The starting design was a 93-residue helical minibinder that lay with its third helix against the ribonuclease VapC from an Actinomycetes bacterium.

Target sequence: MARVVLDTDVLIDHLGGRDALSSEFSGSSYSTVTRAELYGGKQADESIIDRLLDQFDEVSVDRLVAEEAGRIRLEFGVRLPDALIAATAICVKRPLFTRNVRDFRRIKRLRLHPSDR

Starting binder sequence: SKSIEELKKNAKEMKKAAKKLEKEVEKESKLARKSVKNFIKAIDELKEELENPEEEGLEEAIQAVKDMFFQLQTFVPPDETKPIYEVFKKIVN

This is the structural model for those sequences.
């Protein structure tokens, strides 16, 4: 069983029926930033988004996550949503699973789940 | 062999419940219908493996059923998947 933080793009692919997540990720987490991004997208109705996210653990953007995201932005120049998701993974001490390995790889404190899955 | 016969019985029962769900979701979203079809396909592959079982092949077929049920739970409400879940538990221990 893999316990990661799931990036928004992985969940978008799952919702679109592409590269669907395996059951090995059933103990994984997502940021409330990801909930906001899915709710603001056009990929699925809110009831489907809720069912998807109910399969995982939600992590709020609290003070510690926000402060760490600010440091990541300053140090590495990434966009705020990416910084918040990366900060979540760092704060909960889990690797990030993302399709966008290129942008996240430059965040030195961040562990990335292998993308060959 | 007793374990294999139990798996065959449970896979057959699970497919019956999944085929019933397939008819019920026909008028629902495209992704709900696709997820049920993919789940049934995984069950059929498990049934096929059970006819000439190998340890690694059986583990892979059971894992595929687990993966497709996980996806089914995204697109189909829990009250509609419950009959399948009751049989699914017998397969995955």
């Amino acid at each position: 069983m893999a316990r990661v933080v799931l990036d928004t793009d992985v969940l978008i692919d799952h919702l679109g029926g592409r590269d669907a997540l395996s059951s090995e990720f059933s103990g994984s987490s997502y940021s409330t930033v990801t909930r906001a991004e899915l709710y603001g997208g056009k990929q699925a109705d809110e009831s489907i988004i809720d069912r998807l996210l109910d399969q995982f653990d939600e992590v709020s953007v609290d003070r510690l996550v926000a402060e760490e995201a600010g440091r990541i932005r300053l140090e590495f120049g990434v966009r705020l949503p990416d910084a918040l998701i990366a900060a979540t993974a760092i704060c909960v001490k889990r690797p990030l699973f993302t399709r966008n390995v290129r942008d996240f790889r430059r965040i030195k404190r961040l562990r990335l789940h292998p993308s060959d899955r | 062999s007793k374990s294999i016969e139990e798996l065959k019985k449970n896979a057959k029962e699970m497919k019956k419940a999944a085929k019933k769900l397939e008819k019920e979701v026909e008028k629902e979203s495209k992704l709900a219908r696709k997820s049920v079809k993919n789940f049934i396909k995984a069950i059929d592959e498990l049934k096929e493996e059970l006819e000439n079982p190998e340890e690694e092949g059986l583990e892979e077929a059971i894992q595929a059923v687990k993966d497709m049920f996980f996806q089914l739970q995204t697109f189909v409400p829990p009250d509609e998947t419950k009959p399948i879940y009751e049989v699914f538990k017998k397969i995955v221990n």

Every structure and binding outcome here was computed, not measured. At one end of the interface, binder Gln63 and Asp67 hydrogen-bonded to target Ser23. In the middle, binder Phe70, Gln71 and Thr74 covered a surface that included target His14, Ala20, Leu52, Gln55 and Phe56. At the far end, binder Phe75 rested on target Leu15 and Ile48, and binder Pro77 on target Arg51.

## Step 1: Q71S

Binder Gln71 packed against target His14 and Ala20. The Q71S variant was predicted to engage the target about as strongly as the starting design, which remained the current lead. The shorter serine only grazed those residues, while binder Asp67 gained a hydrogen bond to target Ser22. Either the glutamine's packing was worth little or the new bond offset its loss.

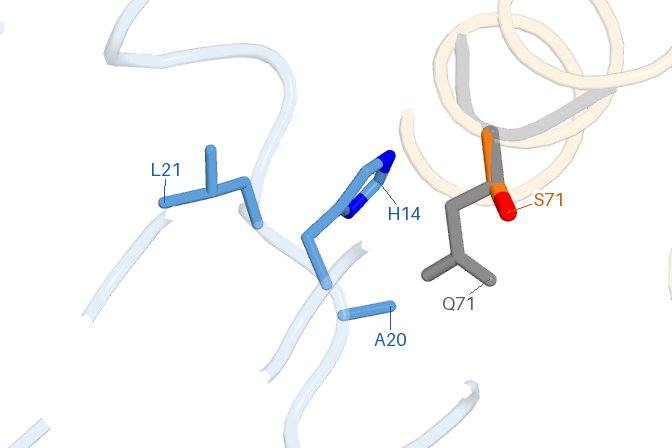
Q71S beside target His14, Ala20 and Leu21, with the old side chain gray, the new one orange and target residues blue. Each close-up shows one of several predicted models, with close polar atoms joined by dashes; the text goes by what most predictions agree on, which may be fewer bonds.

## Step 2: Q71H

The same glutamine, lying on target His14 and Ala20, became histidine. Our model estimated that Q71H boosted binding, and it became the current lead. His71 kept the packing and added a hydrogen bond to the backbone of target His14. The bond from binder Asp67 to target Ser22 appeared again, but since serine had also produced it, the gain more likely came from the imidazole, which can both pack and hydrogen-bond.

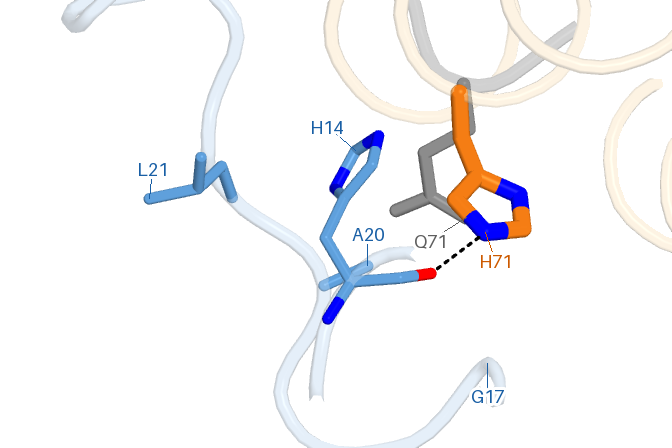
Q71H with target His14, Gly17, Ala20 and Leu21.

## Step 3: L31Q+K66M+D67E

Binder Leu31 and Lys66 brushed target Leu15 and Ser23, respectively, while binder Asp67 hydrogen-bonded to target Ser22 and Ser23. With the current lead as the baseline, L31Q+K66M+D67E sharply lowered predicted affinity and was dropped. No reliable binding pose emerged. Glutamate's extra methylene may have pushed the carboxylate out of register with the serines, but the three substitutions could not be separated.

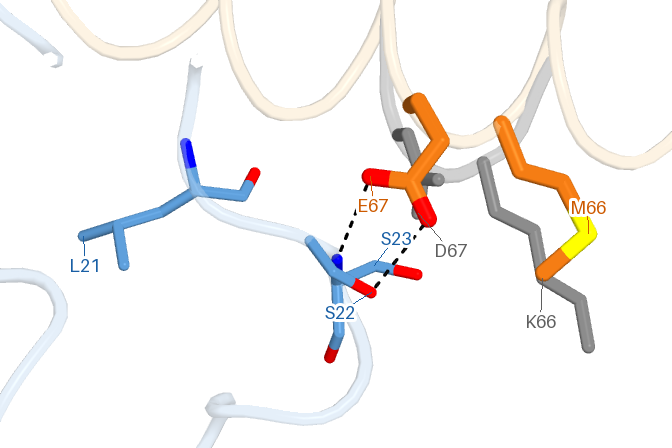
D67E and K66M near target Leu21, Ser22 and Ser23.

## Step 4: L31M

Leu31, on the binder's second helix, made only glancing contact with target Leu15. The L31M variant was predicted to engage the target more strongly than the current lead and replaced it. Met31 lightly touched target Leu15, Gly16 and Gly17. An unbranched, flexible side chain may reach this glycine-rich edge more easily, though such faint contacts were thin evidence.

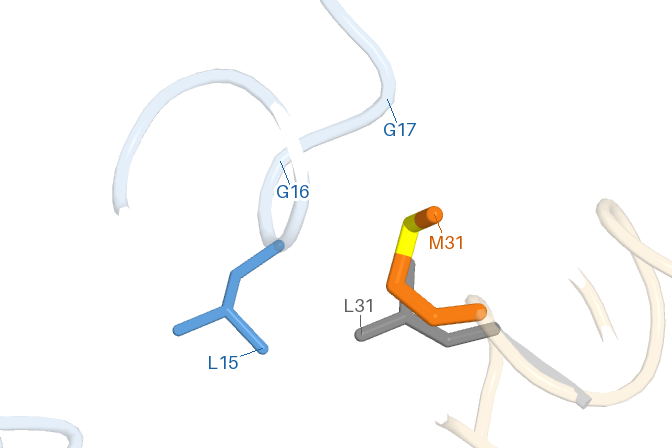
L31M with target Leu15, Gly16 and Gly17.

## Step 5: M68K+V76I+T81Y

Binder Met68 and Thr81 had no lasting contact with the target, and binder Val76 just grazed target Arg51. Our model estimated that M68K+V76I+T81Y strengthened binding, so all three were carried forward. Ile76 still only grazed the arginine, and Lys68 and Tyr81 stayed off the interface. The contacts did not explain the gain, which may have arisen within the binder's own fold.

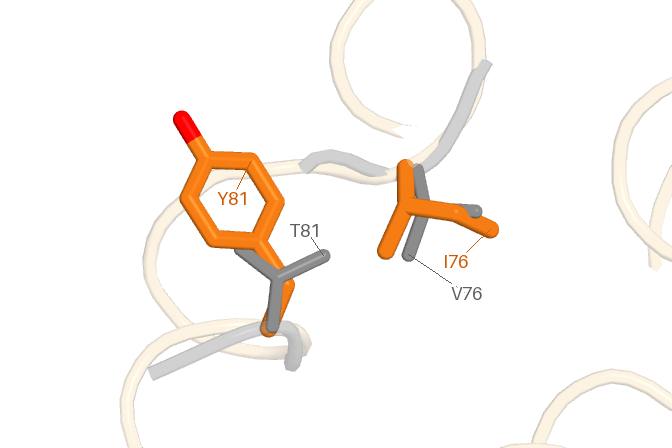
V76I and T81Y, with no target residue close enough to be drawn.

## Step 6: L7I

Leu7, in the binder's first helix, lay away from the target. Relative to the current lead, L7I kept predicted affinity near baseline and was not adopted. The isoleucine made no contact either, and the helix apparently tolerated the shifted branch point.

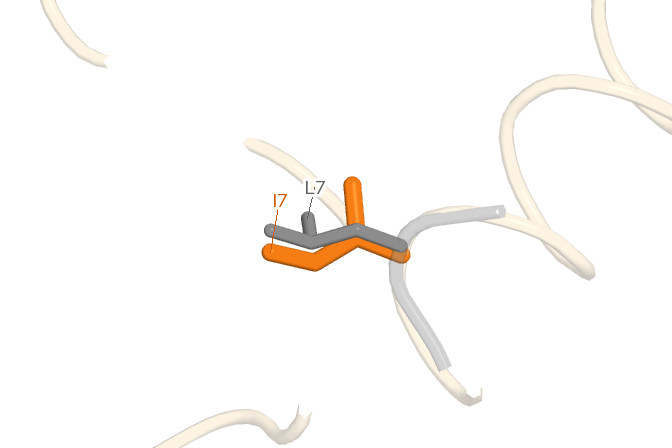
L7I, with no target residue in range.

## Step 7: A17Y

Binder Ala17, in the same helix, was also clear of the interface. The A17Y variant was predicted to engage the target about as strongly as the current lead, which stood. Even the much larger tyrosine found no steady partner on the target.

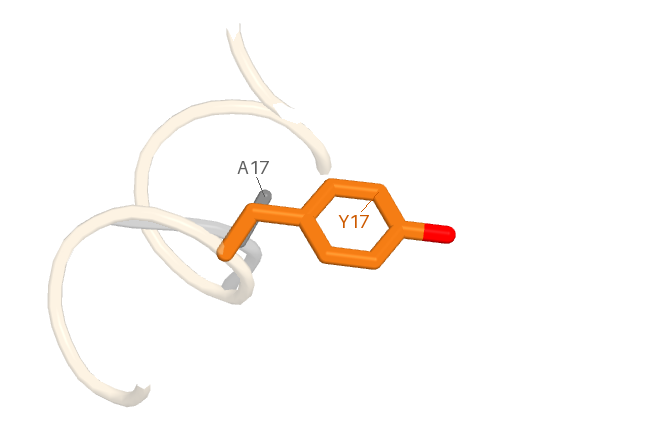
A17Y, with no target residue near enough to show.

## Step 8: F75M

Binder Phe75 packed on target Leu15 and Ile48, and its backbone hydrogen-bonded to target Arg51. Our model estimated that F75M greatly diminished binding, and it was discarded. The variant had no dependable placement on the target. Methionine is hydrophobic too, so this aliphatic patch probably needed the breadth and rigidity of a ring as well.

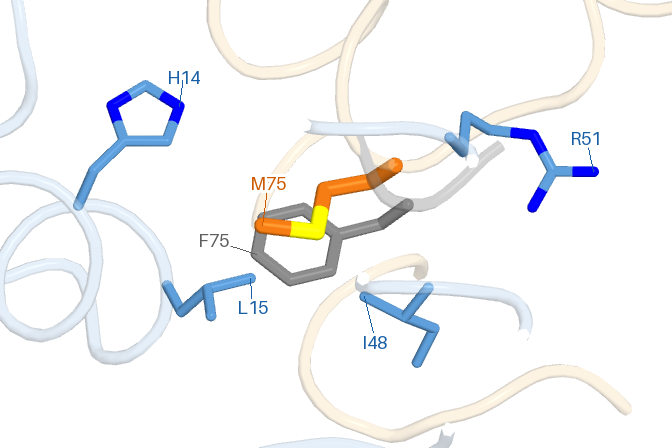
F75M with target His14, Leu15, Ile48 and Arg51.

## Step 9: I76V

This substitution returned binder Ile76, at the fringe of target Arg51, to valine. Against the current lead, I76V left predicted affinity roughly unchanged, so isoleucine stayed. Valine made the same faint contact. This suggested that the gain in step 5 came from M68K, T81Y or the two together.

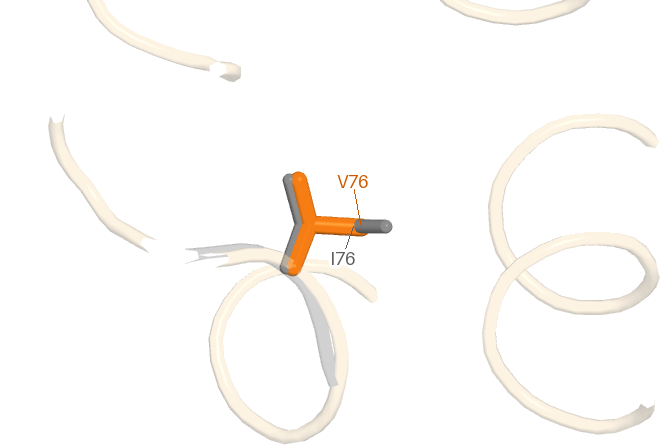
I76V, with no target residue close enough to be drawn.

## Step 10: T74Y

Binder Thr74 hydrogen-bonded to target His14 and Gln55 and packed on target Leu52. The T74Y variant was predicted to engage the target far less strongly than the current lead and was set aside. It gave no credible pose. Threonine offers a hydroxyl and a methyl close to the helix; tyrosine carries its hydroxyl much farther out, on a ring that probably could not fit.

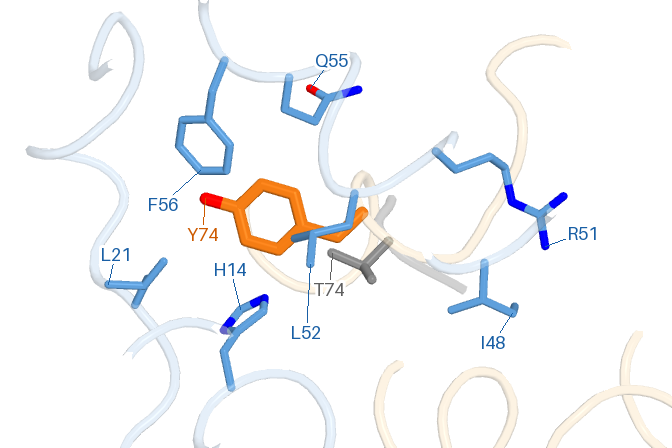
T74Y among target His14, Arg51, Leu52, Gln55 and Phe56.

## Step 11: F70Y

Binder Phe70 packed against target His14, Ser22, Ser23, Ser26, Gln55 and Phe56, with a hydrogen bond from its backbone to Gln55. Our model estimated that F70Y weakened binding severely, so phenylalanine stayed. Tyr70 added a hydrogen bond to the backbone of target Gln55 but lost the His14 packing, and binder Asp67 lost its bond to target Ser22. Accommodating the hydroxyl probably shifted a closely fitted ring, costing more than the new bond returned.

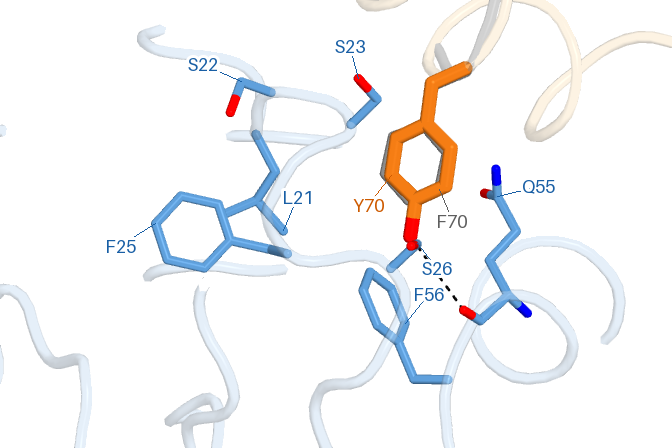
F70Y with target Ser22, Ser23, Ser26, Gln55 and Phe56.

## Step 12: F75Y

Binder Phe75, the ring on target Leu15 and Ile48, also became tyrosine. With the current lead as the baseline, F75Y lowered predicted affinity and was not kept. Tyr75 preserved the packing and hydrogen-bonded to the backbone of target Leu15, but its own backbone lost the bond to target Arg51. Keeping the ring likely explained why it fared better than methionine, while the hydroxyl may have been costly to bury.

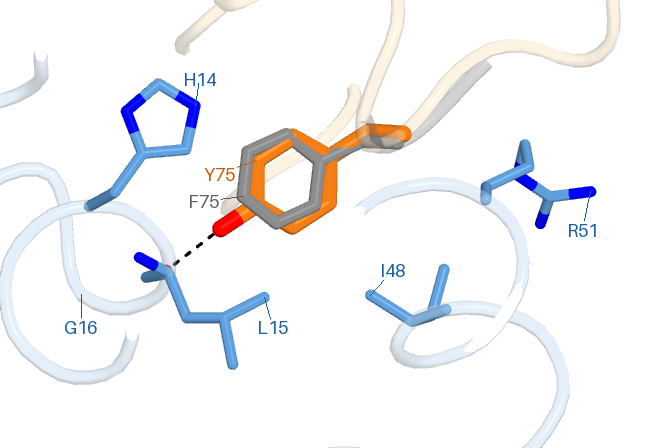
F75Y with target Leu15, Gly16, Ile48 and Arg51.

## Step 13: M31R

In the current lead, binder Met31 had settled against target Gly16. The M31R variant was predicted to engage the target less strongly, and methionine was retained. Arg31 left the glycine and only skimmed target Leu15 and Ile48, while binder Phe75 lost its backbone bond to target Arg51. A charged group probably suited this nonpolar corner poorly.

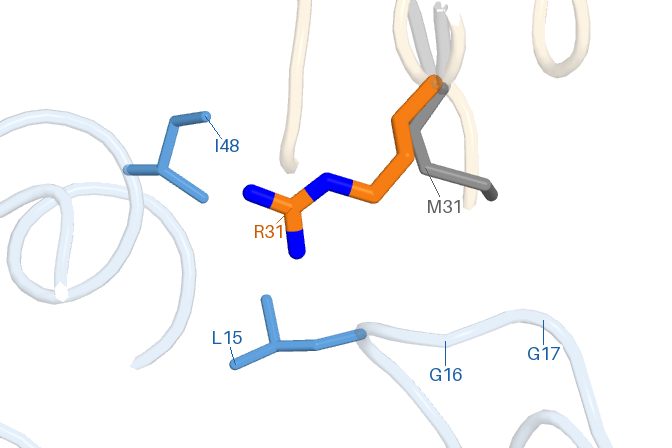
M31R with target Leu15, Gly16, Gly17 and Ile48.

## Step 14: P83D

Pro83, in the binder's fourth helix, had no steady target contact. Our model estimated that P83D did not appreciably change binding, and the current lead stood. The aspartate also stayed off the target, so its charge presumably had little to act on.

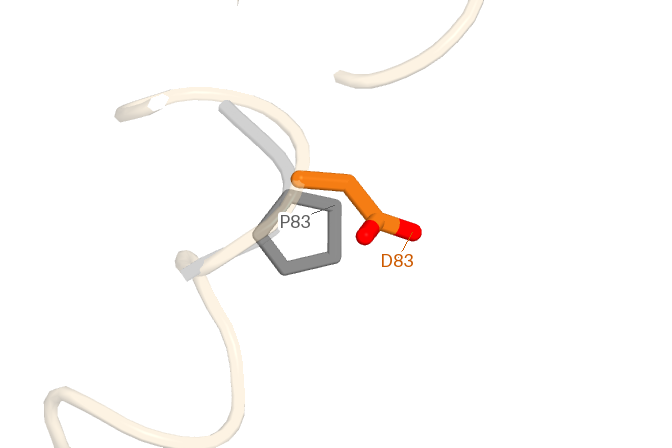
P83D, with no target residue in range.

## Step 15: F70W

Binder Phe70, seated among target His14, Ser22, Ser23, Ser26, Gln55 and Phe56, was enlarged to tryptophan. Compared with the current lead, F70W cut predicted affinity steeply and was dropped. Trp70 kept the same partners, but other binder residues lost theirs: His71 its packing on target Ala20, Thr74 its bond to target His14, and Pro77 its packing on target Arg51. The indole seemed to pry the helix away, again suggesting little room beyond a phenyl ring.

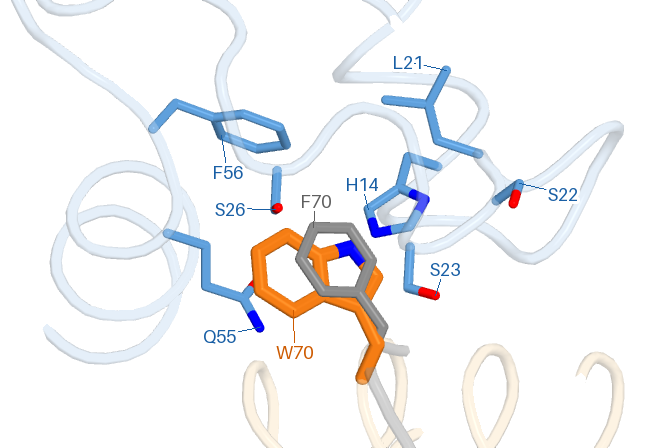
F70W with target His14, Ser22, Ser23, Ser26, Gln55 and Phe56.

## Step 16: D67G

Binder Asp67 packed on target Ser22 and hydrogen-bonded to both Ser22 and Ser23, including the latter's backbone. The D67G variant was predicted to engage the target far less strongly than the current lead and was discarded. Gly67 merely brushed target Leu21, and binder Gln63 also lost its bond to target Ser23. The carboxylate probably anchored this end of the helix, though glycine's poor helix propensity may have added to the loss.

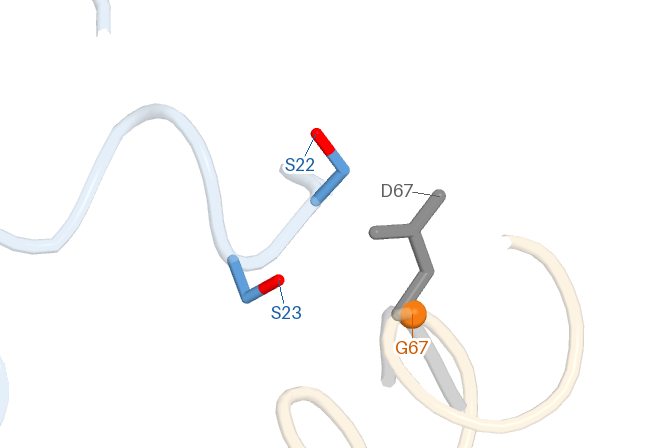
D67G beside target Ser22 and Ser23.

## Step 17: E26P

Binder Glu26 sat in a loop with no lasting target contact. Our model estimated that E26P improved binding, and it became the current lead. The proline stayed off the target too, so contacts did not account for the gain. It may have stiffened the loop ahead of the helix carrying binder Met31.

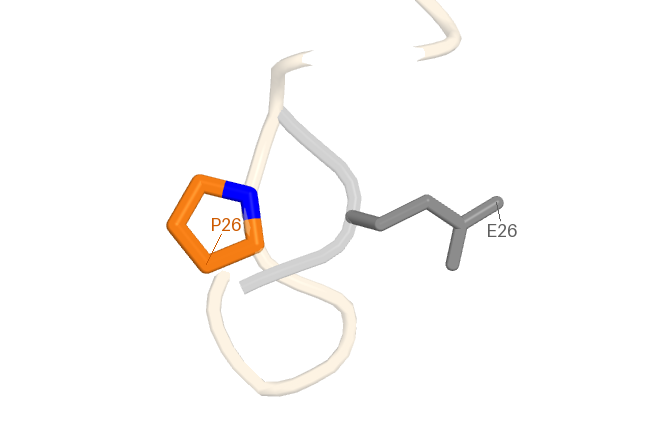
E26P, with no target residue near enough to show.

## Step 18: F70V+F75I+P78Q

Binder Phe70 filled the site between target His14 and Phe56, binder Phe75 covered target Leu15 and Ile48, and binder Pro78 made no steady contact. Relative to the current lead, F70V+F75I+P78Q greatly lowered predicted affinity and was not adopted. No convincing pose was found. Small beta-branched side chains probably could not fill the space left by the rings, although no substitution here was tested alone.

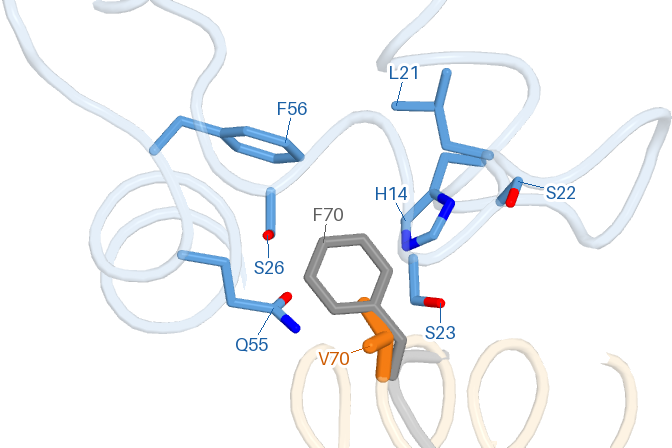
F70V, laid onto the earlier design's pose, with target His14, Ser22, Ser23, Ser26, Gln55 and Phe56.

## Step 19: M31S+F70H+Q73Y

Binder Met31 rested on target Gly16, binder Phe70 held its central site, and binder Gln73 lightly touched target Arg51 and Gln55. The M31S+F70H+Q73Y variant was predicted to engage the target much less strongly than the current lead and was set aside. Its position on the target was unresolved. A smaller, polar ring at position 70 was a plausible cause, but either accompanying substitution could have contributed.

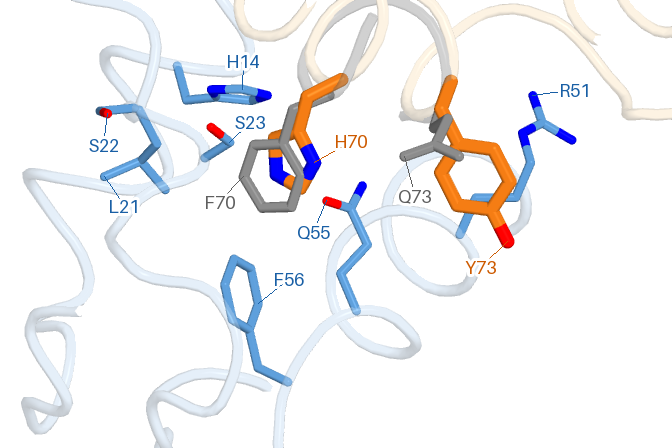
F70H and Q73Y with target His14, Ser22, Ser23, Arg51, Gln55 and Phe56.

## The final design and its target

The best design was the lead from step 17, carrying E26P+L31M+M68K+Q71H+V76I+T81Y. It had a confidently modelled interface and was predicted to bind far better than the start.

Final binder sequence: SKSIEELKKNAKEMKKAAKKLEKEVPKESKMARKSVKNFIKAIDELKEELENPEEEGLEEAIQAVKDKFFHLQTFIPPDEYKPIYEVFKKIVN

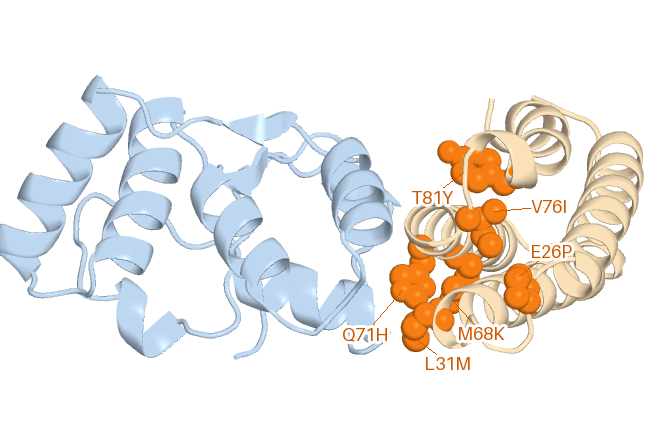
The final complex, with the target pale blue, the binder pale orange and side chains that differ from the start as orange spheres.

The predictions favored a binder whose third helix carried the interface. They called for phenylalanine at position 70, between target His14 and Phe56, and at 75, over target Leu15 and Ile48. Between these rings they favored a small hydroxyl-bearing threonine at 74, bonding to target His14 and Gln55, and a histidine at 71 that reached the His14 backbone. Aspartate at 67 suited target Ser22 and Ser23, and a flexible, nonpolar methionine at 31 suited the edge at target Gly16. Binder Gln63 and Pro77 made flanking contacts but were never varied. Away from the interface, the model preferred Pro26 and the pair Lys68 and Tyr81, for reasons the contacts did not reveal.

The predictions argued against extra bulk at binder positions 70 and 74, losing the ring at 75, removing the side chain at 67 and placing arginine at 31. They also disfavored a hydroxyl on either phenylalanine: both tyrosines gained a hydrogen bond, yet both lost existing contacts and were predicted to bind more weakly.